# Changing a minibinder against ribosomal protein bL17, one residue at a time

Our target was large ribosomal subunit protein bL17 from Campylobacter jejuni subsp. doylei.

Target sequence: MRHKHGYRKLGRTSSHRAALLKNLTIALVNSGKIETTLPKAKELRAYVERLITRARLGDFNAHRAVFASLQNKNATNKLVTEIAPKFKDRNGGYTKIIKTRIRRGDAAEMAFIEFVA

Starting minibinder: SEKEELLKELLEELAFLKAEKAQSKQETKNLYAYTHGLAMAAMNKARNRGDTALYNNLKRRHKKMMAEIKADGAAAQRRYAGKIRDVQEMIAAL

This is the structural model for those sequences.
């Protein structure tokens, strides 16, 4: 019974995480820099850098793939046409994480994540 | 009770899966519309230049991309329908 008590909660947690990463990516694309917890910044880095690697190709499939992930026309256009082309000659290292502070209440380590250069 | 708690969790999971299925369907529609618009713009540009070879190539690729988006969306719908059915069966077994 105890293992059944937790049945399906992992699915909802995974879906919530995917939505959070999508929304954080849109915010990062729109502003160029965001603050979040260090673990989320590291997870976001992996997600965003995969998108940039695909986006820098600049073809139809790049637009399609990025839109499939972000569901946001403005953020897709900005990522594919303005941000990603800057990285066409490198593989990885498109973002940086800068530790900032310890958040009150829960003592979470905070960080900025931003696009390089 | 444990049975009442399990039923509550299963009903919450069912509602969640139905919402996810609906969101997946809408996201497929959005992607279809977005990709269609990009492809049509490129095809119109080729046609206006008189580039028949490029136009025909883009038309073929467009048809393939639309079919892929539909097929992927339909597969996702089937996966959600299966998960929903599984939860409904568990509820019925209580």
């Amino acid at each position: 019974m105890r293992h059944k008590h937790g049945y399906r909660k992992l699915g909802r947690t995974s879906s919530h995480r995917a939505a959070l990463l999508k929304n954080l990516t849109i915010a990062l694309v729109n502003s160029g820099k965001i603050e979040t917890t260090l673990p989320k910044a590291k997870e976001l880095r992996a997600y965003v850098e995969r998108l940039i690697t695909r986006a820098r190709l600049g073809d139809f499939n790049a637009h399609r793939a990025v839109f499939a992930s972000l569901q946001n026309k403005n953020a897709t256009n900005k990522l594919v046409t303005e941000i990603a082309p800057k990285f066409k000659d490198r593989n990885g290292g498109y973002t940086k994480i800068i530790k900032t502070r310890i958040r009150r209440g829960d003592a979470a380590e905070m960080a900025f994540i931003e696009f390089v250069a | 009770s444990e049975k009442e708690e399990l039923l509550k969790e299963l009903l919450e999971e069912l509602a969640f899966l139905k919402a996810e299925k609906a969101q997946s369907k809408q996201e497929t529609k959005n992607l279809y519309a977005y990709t269609h618009g990009l492809a049509m713009a490129a095809m119109n540009k080729a046609r206006n230049r008189g580039d028949t070879a490029l136009y025909n190539n883009l038309k073929r690729r467009h048809k393939k991309m639309m079919a892929e988006i539909k097929a992927d969306g339909a597969a996702a719908q089937r996966r959600y329908a299966g998960k929903i059915r599984d939860v409904q069966e568990m509820i019925a077994a209580l």

Every structure and outcome here was computed, so each verdict reflects a prediction about the interface and not a measured affinity.

## Round 1: Gly82Ala

We began in the binder's second helix with Gly82Ala, and predicted binding was unchanged. Neither glycine nor alanine made steady contact with the target. Alanine generally suits a helix better, but that brought no visible benefit, and the starting sequence remained our working design.

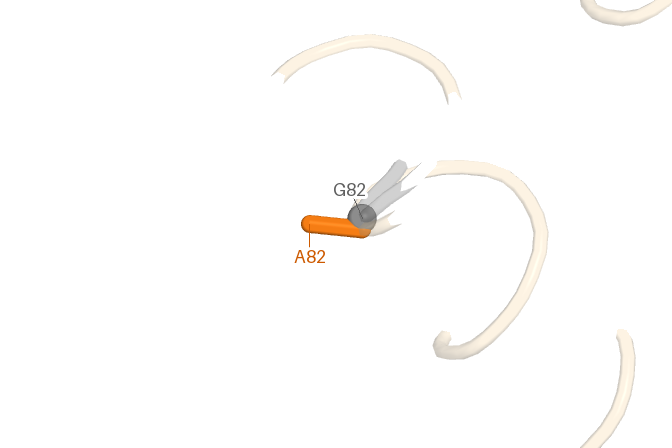
Gly82Ala, with the old side chain in gray and the new in orange; target residues, blue in these close-ups, are too distant to appear here. Each close-up shows one of several predicted models, with close polar atoms joined by dashes; only those that persist from model to model count as bonds in the text.

## Round 2: Thr28His

Thr28His, in the first helix, ranked about level with the working design. Neither side chain engaged the target. Elsewhere, binder Leu10 came to rest against target Tyr7 while binder Glu13 lost its packing with target Arg8, an exchange with no apparent net effect.

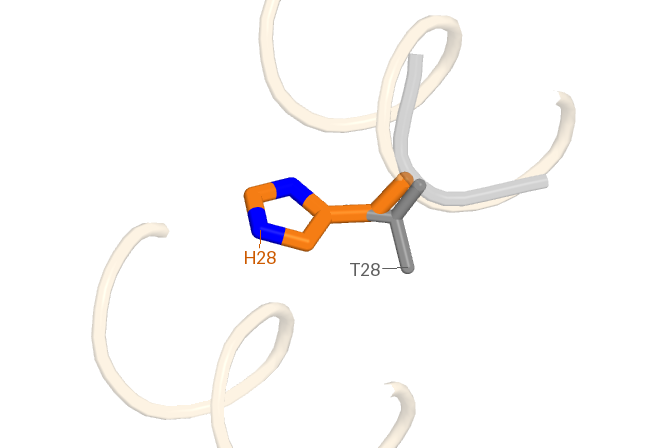
Thr28His, with no target residue near enough to draw.

## Round 3: Leu31Val

Next came Leu31Val in the same helix, which left predicted binding unchanged. Leucine had lain against target Arg64, Phe67 and Ala68, and the shorter valine kept only the latter two. Binder Leu38 also lost touch with target Phe60, while binder Glu5 gained a salt bridge to target Lys4, perhaps offsetting those losses.

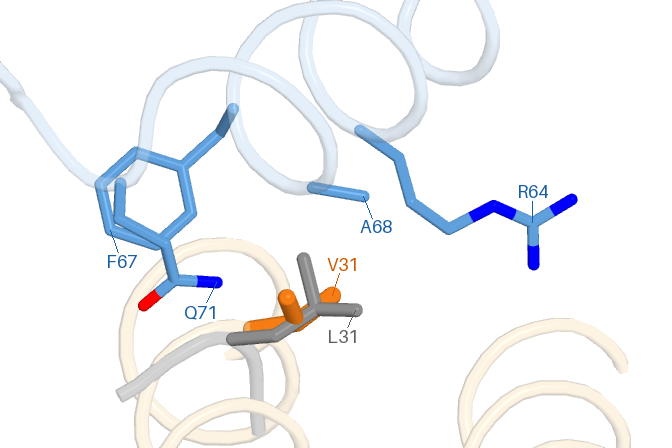
Leu31Val beside target Arg64, Phe67, Ala68 and Gln71.

## Round 4: Glu27Ile

Glu27Ile, also in the first helix, was predicted to weaken binding. Glutamate had formed a salt bridge with target Lys22 and met target Gln71 through both packing and a backbone hydrogen bond. Isoleucine preserved only the packing. A hydrocarbon side chain probably suited these polar neighbors poorly, and glutamate stayed.

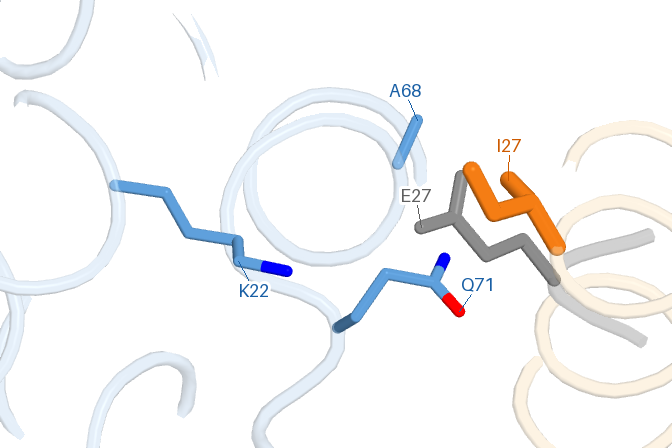
Glu27Ile with target Lys22, Ala68 and Gln71.

## Round 5: Met90Glu

With Met90Glu, near the end of the second helix, predicted binding improved. Methionine had found no steady partner, whereas glutamate formed salt bridges with target Lys4 and Arg8. The likely explanation was that a polar tip, able to accept hydrogen bonds, suited this basic patch.

Other contacts moved too. Binder Glu9 gained salt bridges to target Lys9 and Arg12, and binder Ala39 met target Phe60. Binder Glu12 lost its bridge to target Arg12, and binder Phe16 lost contact with target Gly11. We carried Met90Glu forward in the working design.

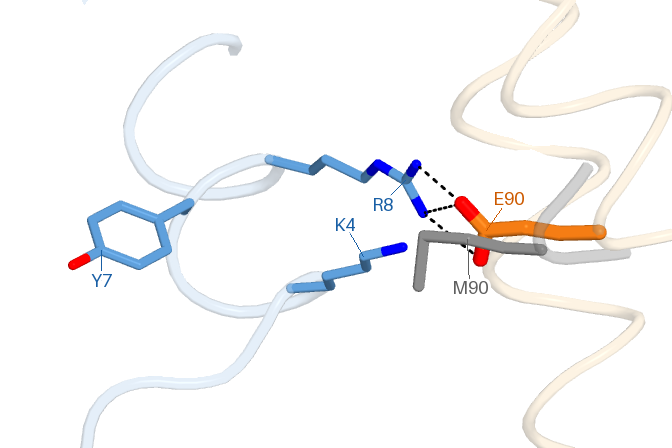
Met90Glu near target Lys4, Tyr7 and Arg8.

## Round 6: Ala41Ser

Back in the first helix, Ala41Ser made no appreciable difference to predicted binding. Alanine had no lasting target contact, and serine's hydroxyl found none either. Binder Glu9 picked up packing against target His5, but the change was not kept.

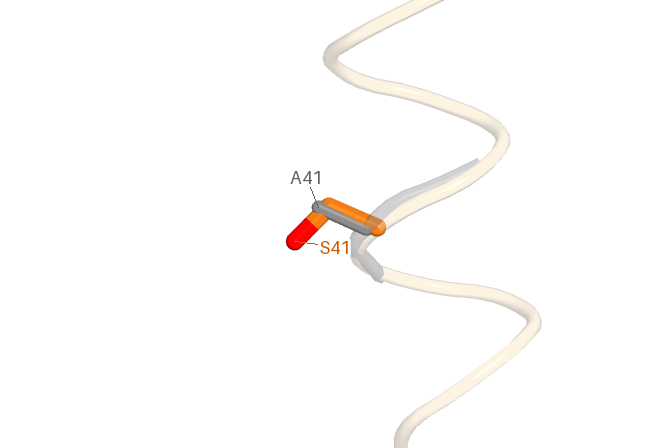
Ala41Ser, with no target residue within drawing range.

## Round 7: Glu13Gln

Glu13Gln, early in the first helix, ranked about the same. Glutamine still rested against target Arg8 and replaced the salt bridge to target Arg12 with a hydrogen bond, while binder Glu9 again met target His5. A neutral polar group apparently sufficed here, though the working design retained glutamate.

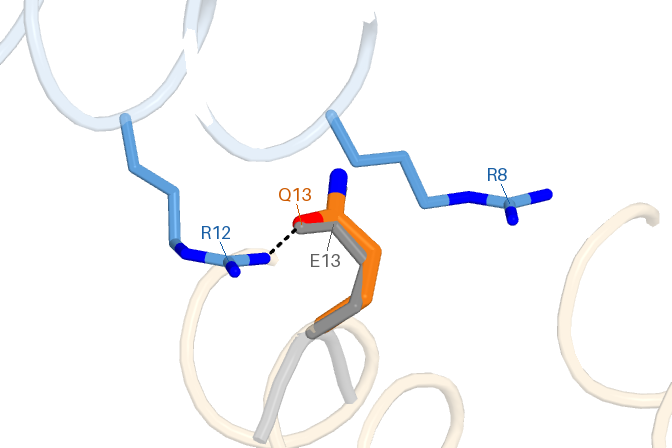
Glu13Gln beside target Arg8 and Arg12.

## Round 8: Phe16Val

One turn along, the Phe16Val variant was predicted to bind more weakly. The aromatic ring had covered target Arg12 and Ser15, but valine reached only Arg12. Binder Glu9 and Glu13 both lost their salt bridges to that arginine, and binder Tyr34 lost a hydrogen bond to target Asn77. The broad ring may have helped hold the arginine where its acidic partners could reach it. We kept phenylalanine.

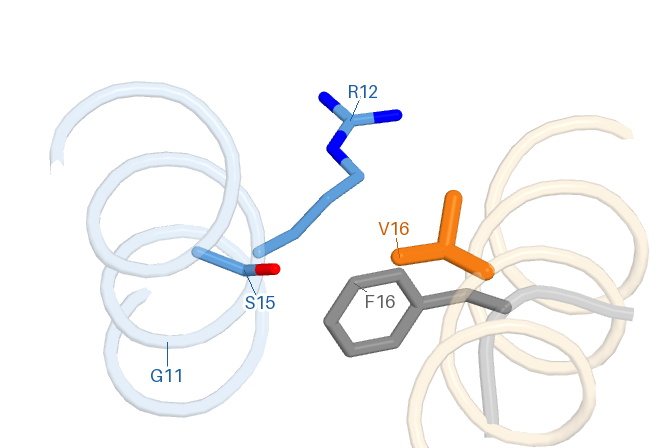
Phe16Val with target Gly11, Arg12 and Ser15.

## Round 9: Thr35Met

Thr35Met, farther along the first helix, was predicted to strengthen binding. Threonine had only grazed target Arg64. Methionine settled against target Phe60, His63 and Arg64, so its long, flexible, nonpolar side chain probably filled space that threonine could not.

Binder Asp72 also gained a salt bridge to target Arg64. The gain came even though binder Glu27 lost its bridge to target Lys22 and binder Leu31 lost contact with target Ala68. Thr35Met joined Met90Glu in the working design.

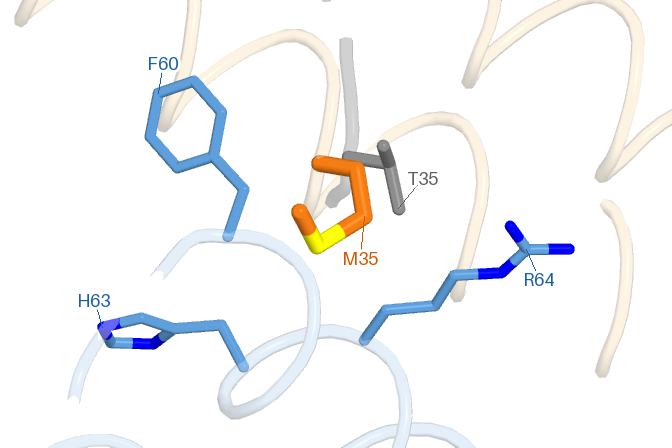
Thr35Met beside target Phe60, His63 and Arg64.

## Round 10: Glu13Gln

Glu13Gln came up again, now alongside binder Met35, and predicted binding was once more unchanged. Packing with target Arg8 survived, and the salt bridge to target Arg12 became a hydrogen bond. The charge therefore looked dispensable in both backgrounds, with nothing gained by removing it.

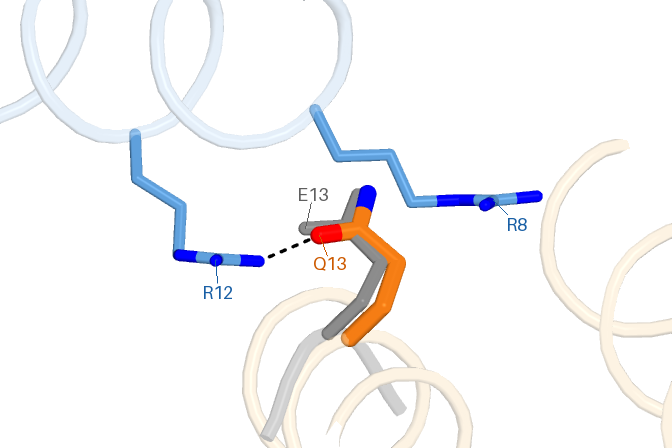
Glu13Gln, again with target Arg8 and Arg12.

## Round 11: Leu10His

Leu10His, in the first helix, ranked neither higher nor lower. Leucine had merely brushed target Arg8, and histidine made only glancing contact with target His5 and Arg8. Salt bridges reappeared from binder Glu27 to target Lys22 and from binder Glu90 to target Lys4, which suggested that neither was decisive alone.

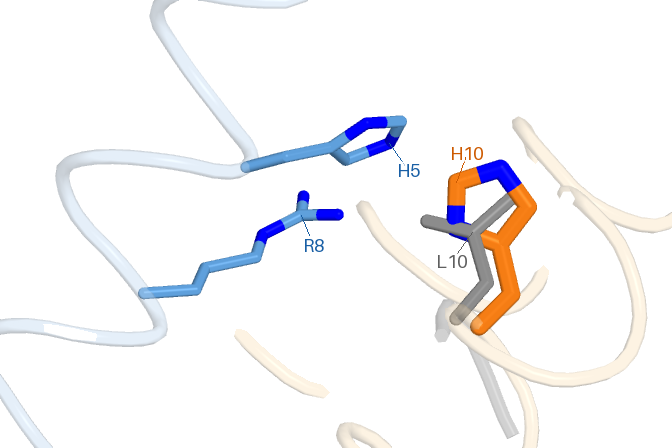
Leu10His near target His5 and Arg8.

## Round 12: Tyr34Ile

With Tyr34Ile, in the first helix, predicted binding was greatly reduced. Tyrosine had made hydrogen bonds to target His63 and Asn77 while nestling among target His63, Phe67, Lys73 and Thr76. The isoleucine variant could not be placed reliably on the target, so we had no new contacts to examine. Losing both ring and hydroxyl plausibly removed an anchor, although this change could not separate their contributions. Tyrosine stayed.

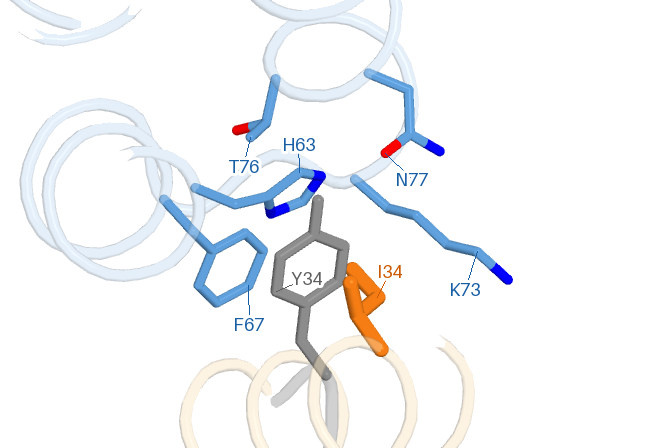
Tyr34Ile with target His63, Phe67, Lys73, Thr76 and Asn77.

## Round 13: Leu6Ile

Near the start of the first helix, Leu6Ile left predicted binding where it was. Leucine had leaned on target His5, and isoleucine lay against target Met1 instead. Moving the side chain's branch point seemed to trade one modest contact for another.

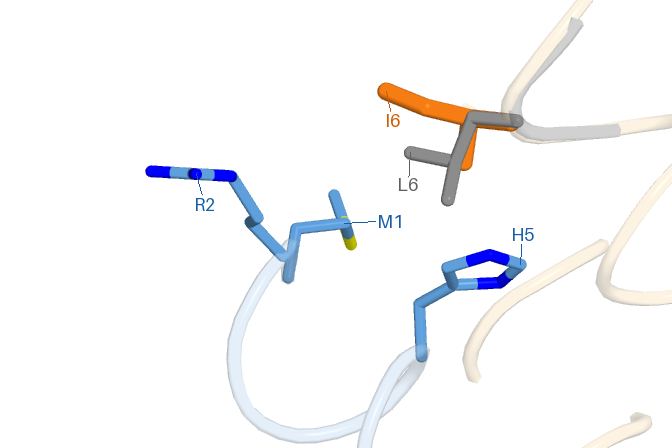
Leu6Ile near target Met1, Arg2 and His5.

## Round 14: Leu6Gln

At the same position, Leu6Gln also ranked level with the working design. Glutamine only skimmed target His5, where leucine had packed, and binder Glu90 regained its bridge to target Lys4. Taken together, these two rounds suggested that little depended on that leucine.

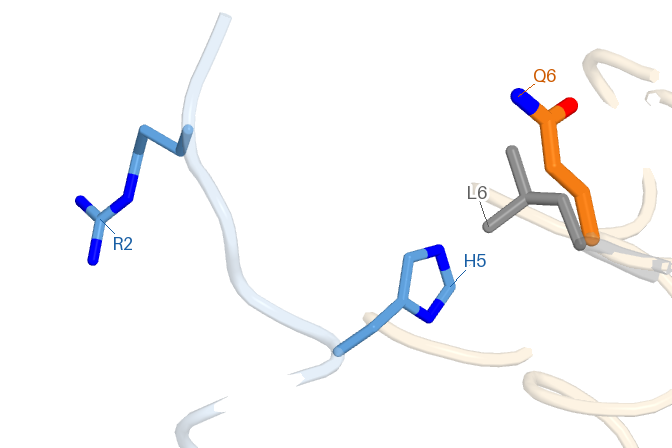
Leu6Gln beside target Arg2 and His5.

## Round 15: Ala75Gln

Ala75Gln, in the second helix, had no clear effect on predicted binding. Alanine made no steady contact with the target, and glutamine, for all its extra reach, made none either. The working design stood.

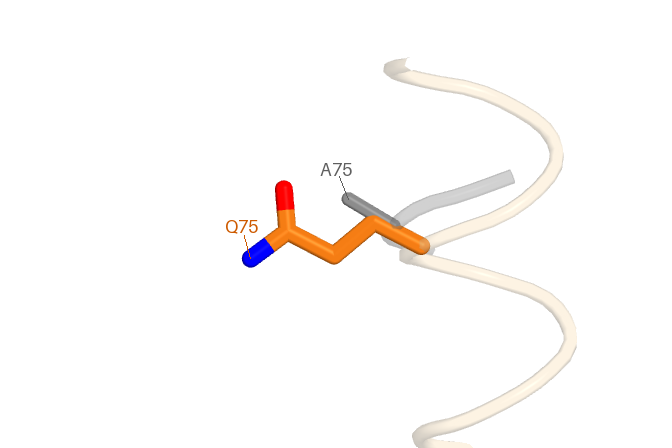
Ala75Gln, with no target residue close enough to show.

## Round 16: Leu38Glu

For Leu38Glu, in the first helix, predicted binding was unchanged. Leucine had packed against target Phe60 and His63, whereas glutamate only lightly touched those residues and target Asn77. We might have expected a cost for giving up nonpolar packing, and the contacts did not explain its absence.

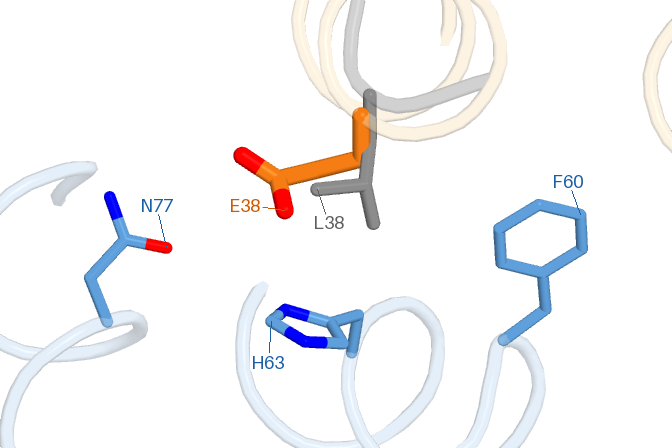
Leu38Glu with target Phe60, His63 and Asn77.

## Round 17: Glu90Gln

Glu90Gln, late in the second helix, ranked about the same. Glutamate's salt bridge to target Arg8 became a hydrogen bond from glutamine. That refined our reading of round 5: the advantage over methionine probably came from a polar contact, with no strict need for negative charge. Glutamate remained in place.

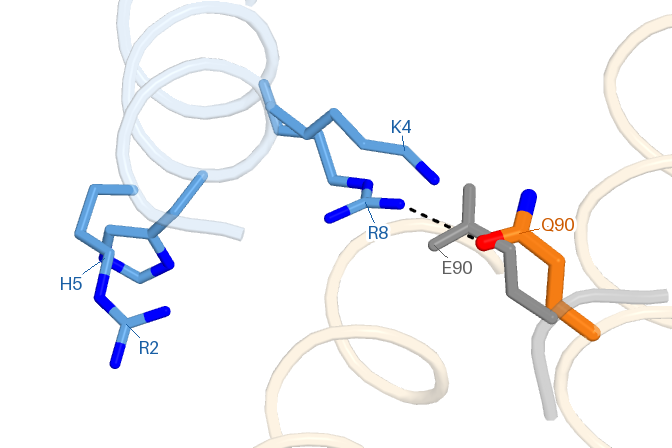
Glu90Gln near target Arg2, Lys4, His5 and Arg8.

## Round 18: Glu68Gln

Glu68Gln, in the same helix, was predicted to bind about as tightly as the working design. The salt bridge to target Arg64 dwindled to a faint contact. Binder Asp72 also paired with that arginine, which may have made the loss tolerable.

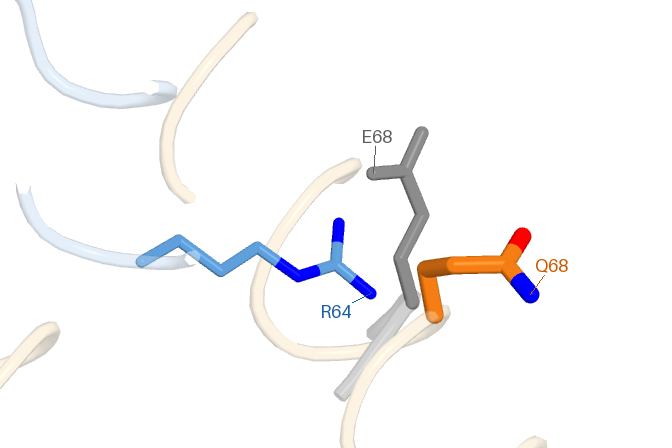
Glu68Gln beside target Arg64.

## Round 19: Glu13Asp

Glu13Asp, in the first helix, left predicted binding unchanged. The shorter acid kept the packing against target Arg8 and the salt bridge to target Arg12, and added a bridge to Arg8. Binder Val87 also came against target Arg8. These extra contacts brought no evident advantage, so glutamate was retained.

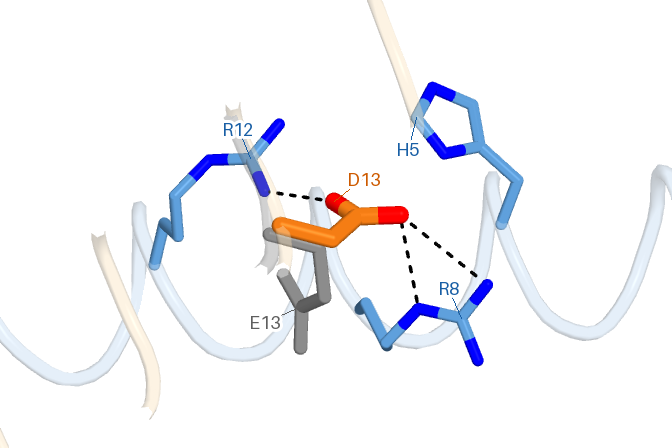
Glu13Asp with target His5, Arg8 and Arg12.

## What the predictions favored

The best design overall carried Thr35Met and Met90Glu. It ranked far higher than the starting minibinder, and its interface was predicted with confidence.

Final design: SEKEELLKELLEELAFLKAEKAQSKQETKNLYAYMHGLAMAAMNKARNRGDTALYNNLKRRHKKMMAEIKADGAAAQRRYAGKIRDVQEEIAAL

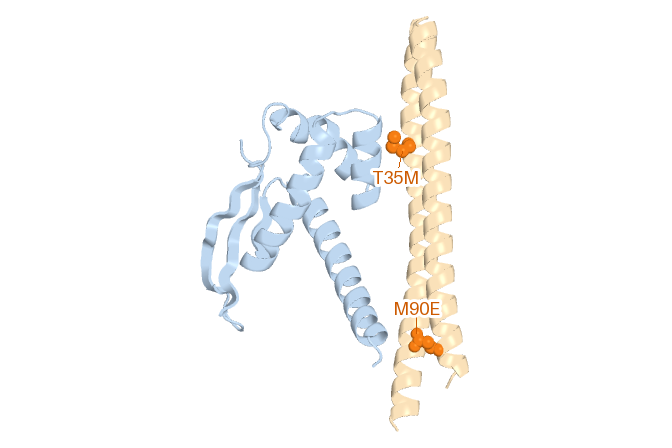
The final complex, with the target in pale blue, the binder in pale orange, and Thr35Met and Met90Glu as orange spheres.

So what did this target want? Around target Phe60, His63, Arg64 and Phe67, the predictions favored large side chains with room to pack: tyrosine at binder position 34, offering a ring and hydrogen bonds, and a long nonpolar methionine at 35. Nearby, they preferred glutamate to isoleucine at binder position 27, facing target Lys22 and Gln71.

Along the target's basic amino-terminal stretch, they favored an aromatic ring at binder position 16, against target Arg12 and Ser15, and a polar partner for target Arg8 at binder position 90, where glutamate and glutamine served about equally. Binder position 13 accepted glutamate, glutamine or aspartate.

The changes to avoid, by these predictions, were those that put branched aliphatic side chains in place of binder Phe16, Glu27 and above all Tyr34. Binder positions 6, 10, 31, 38 and 68 tolerated the substitutions tried, and changes that stayed out of the target's reach gained nothing. The predictions favored keeping the aromatic anchors while giving underused positions a side chain with the reach and chemistry to match the neighboring target surface.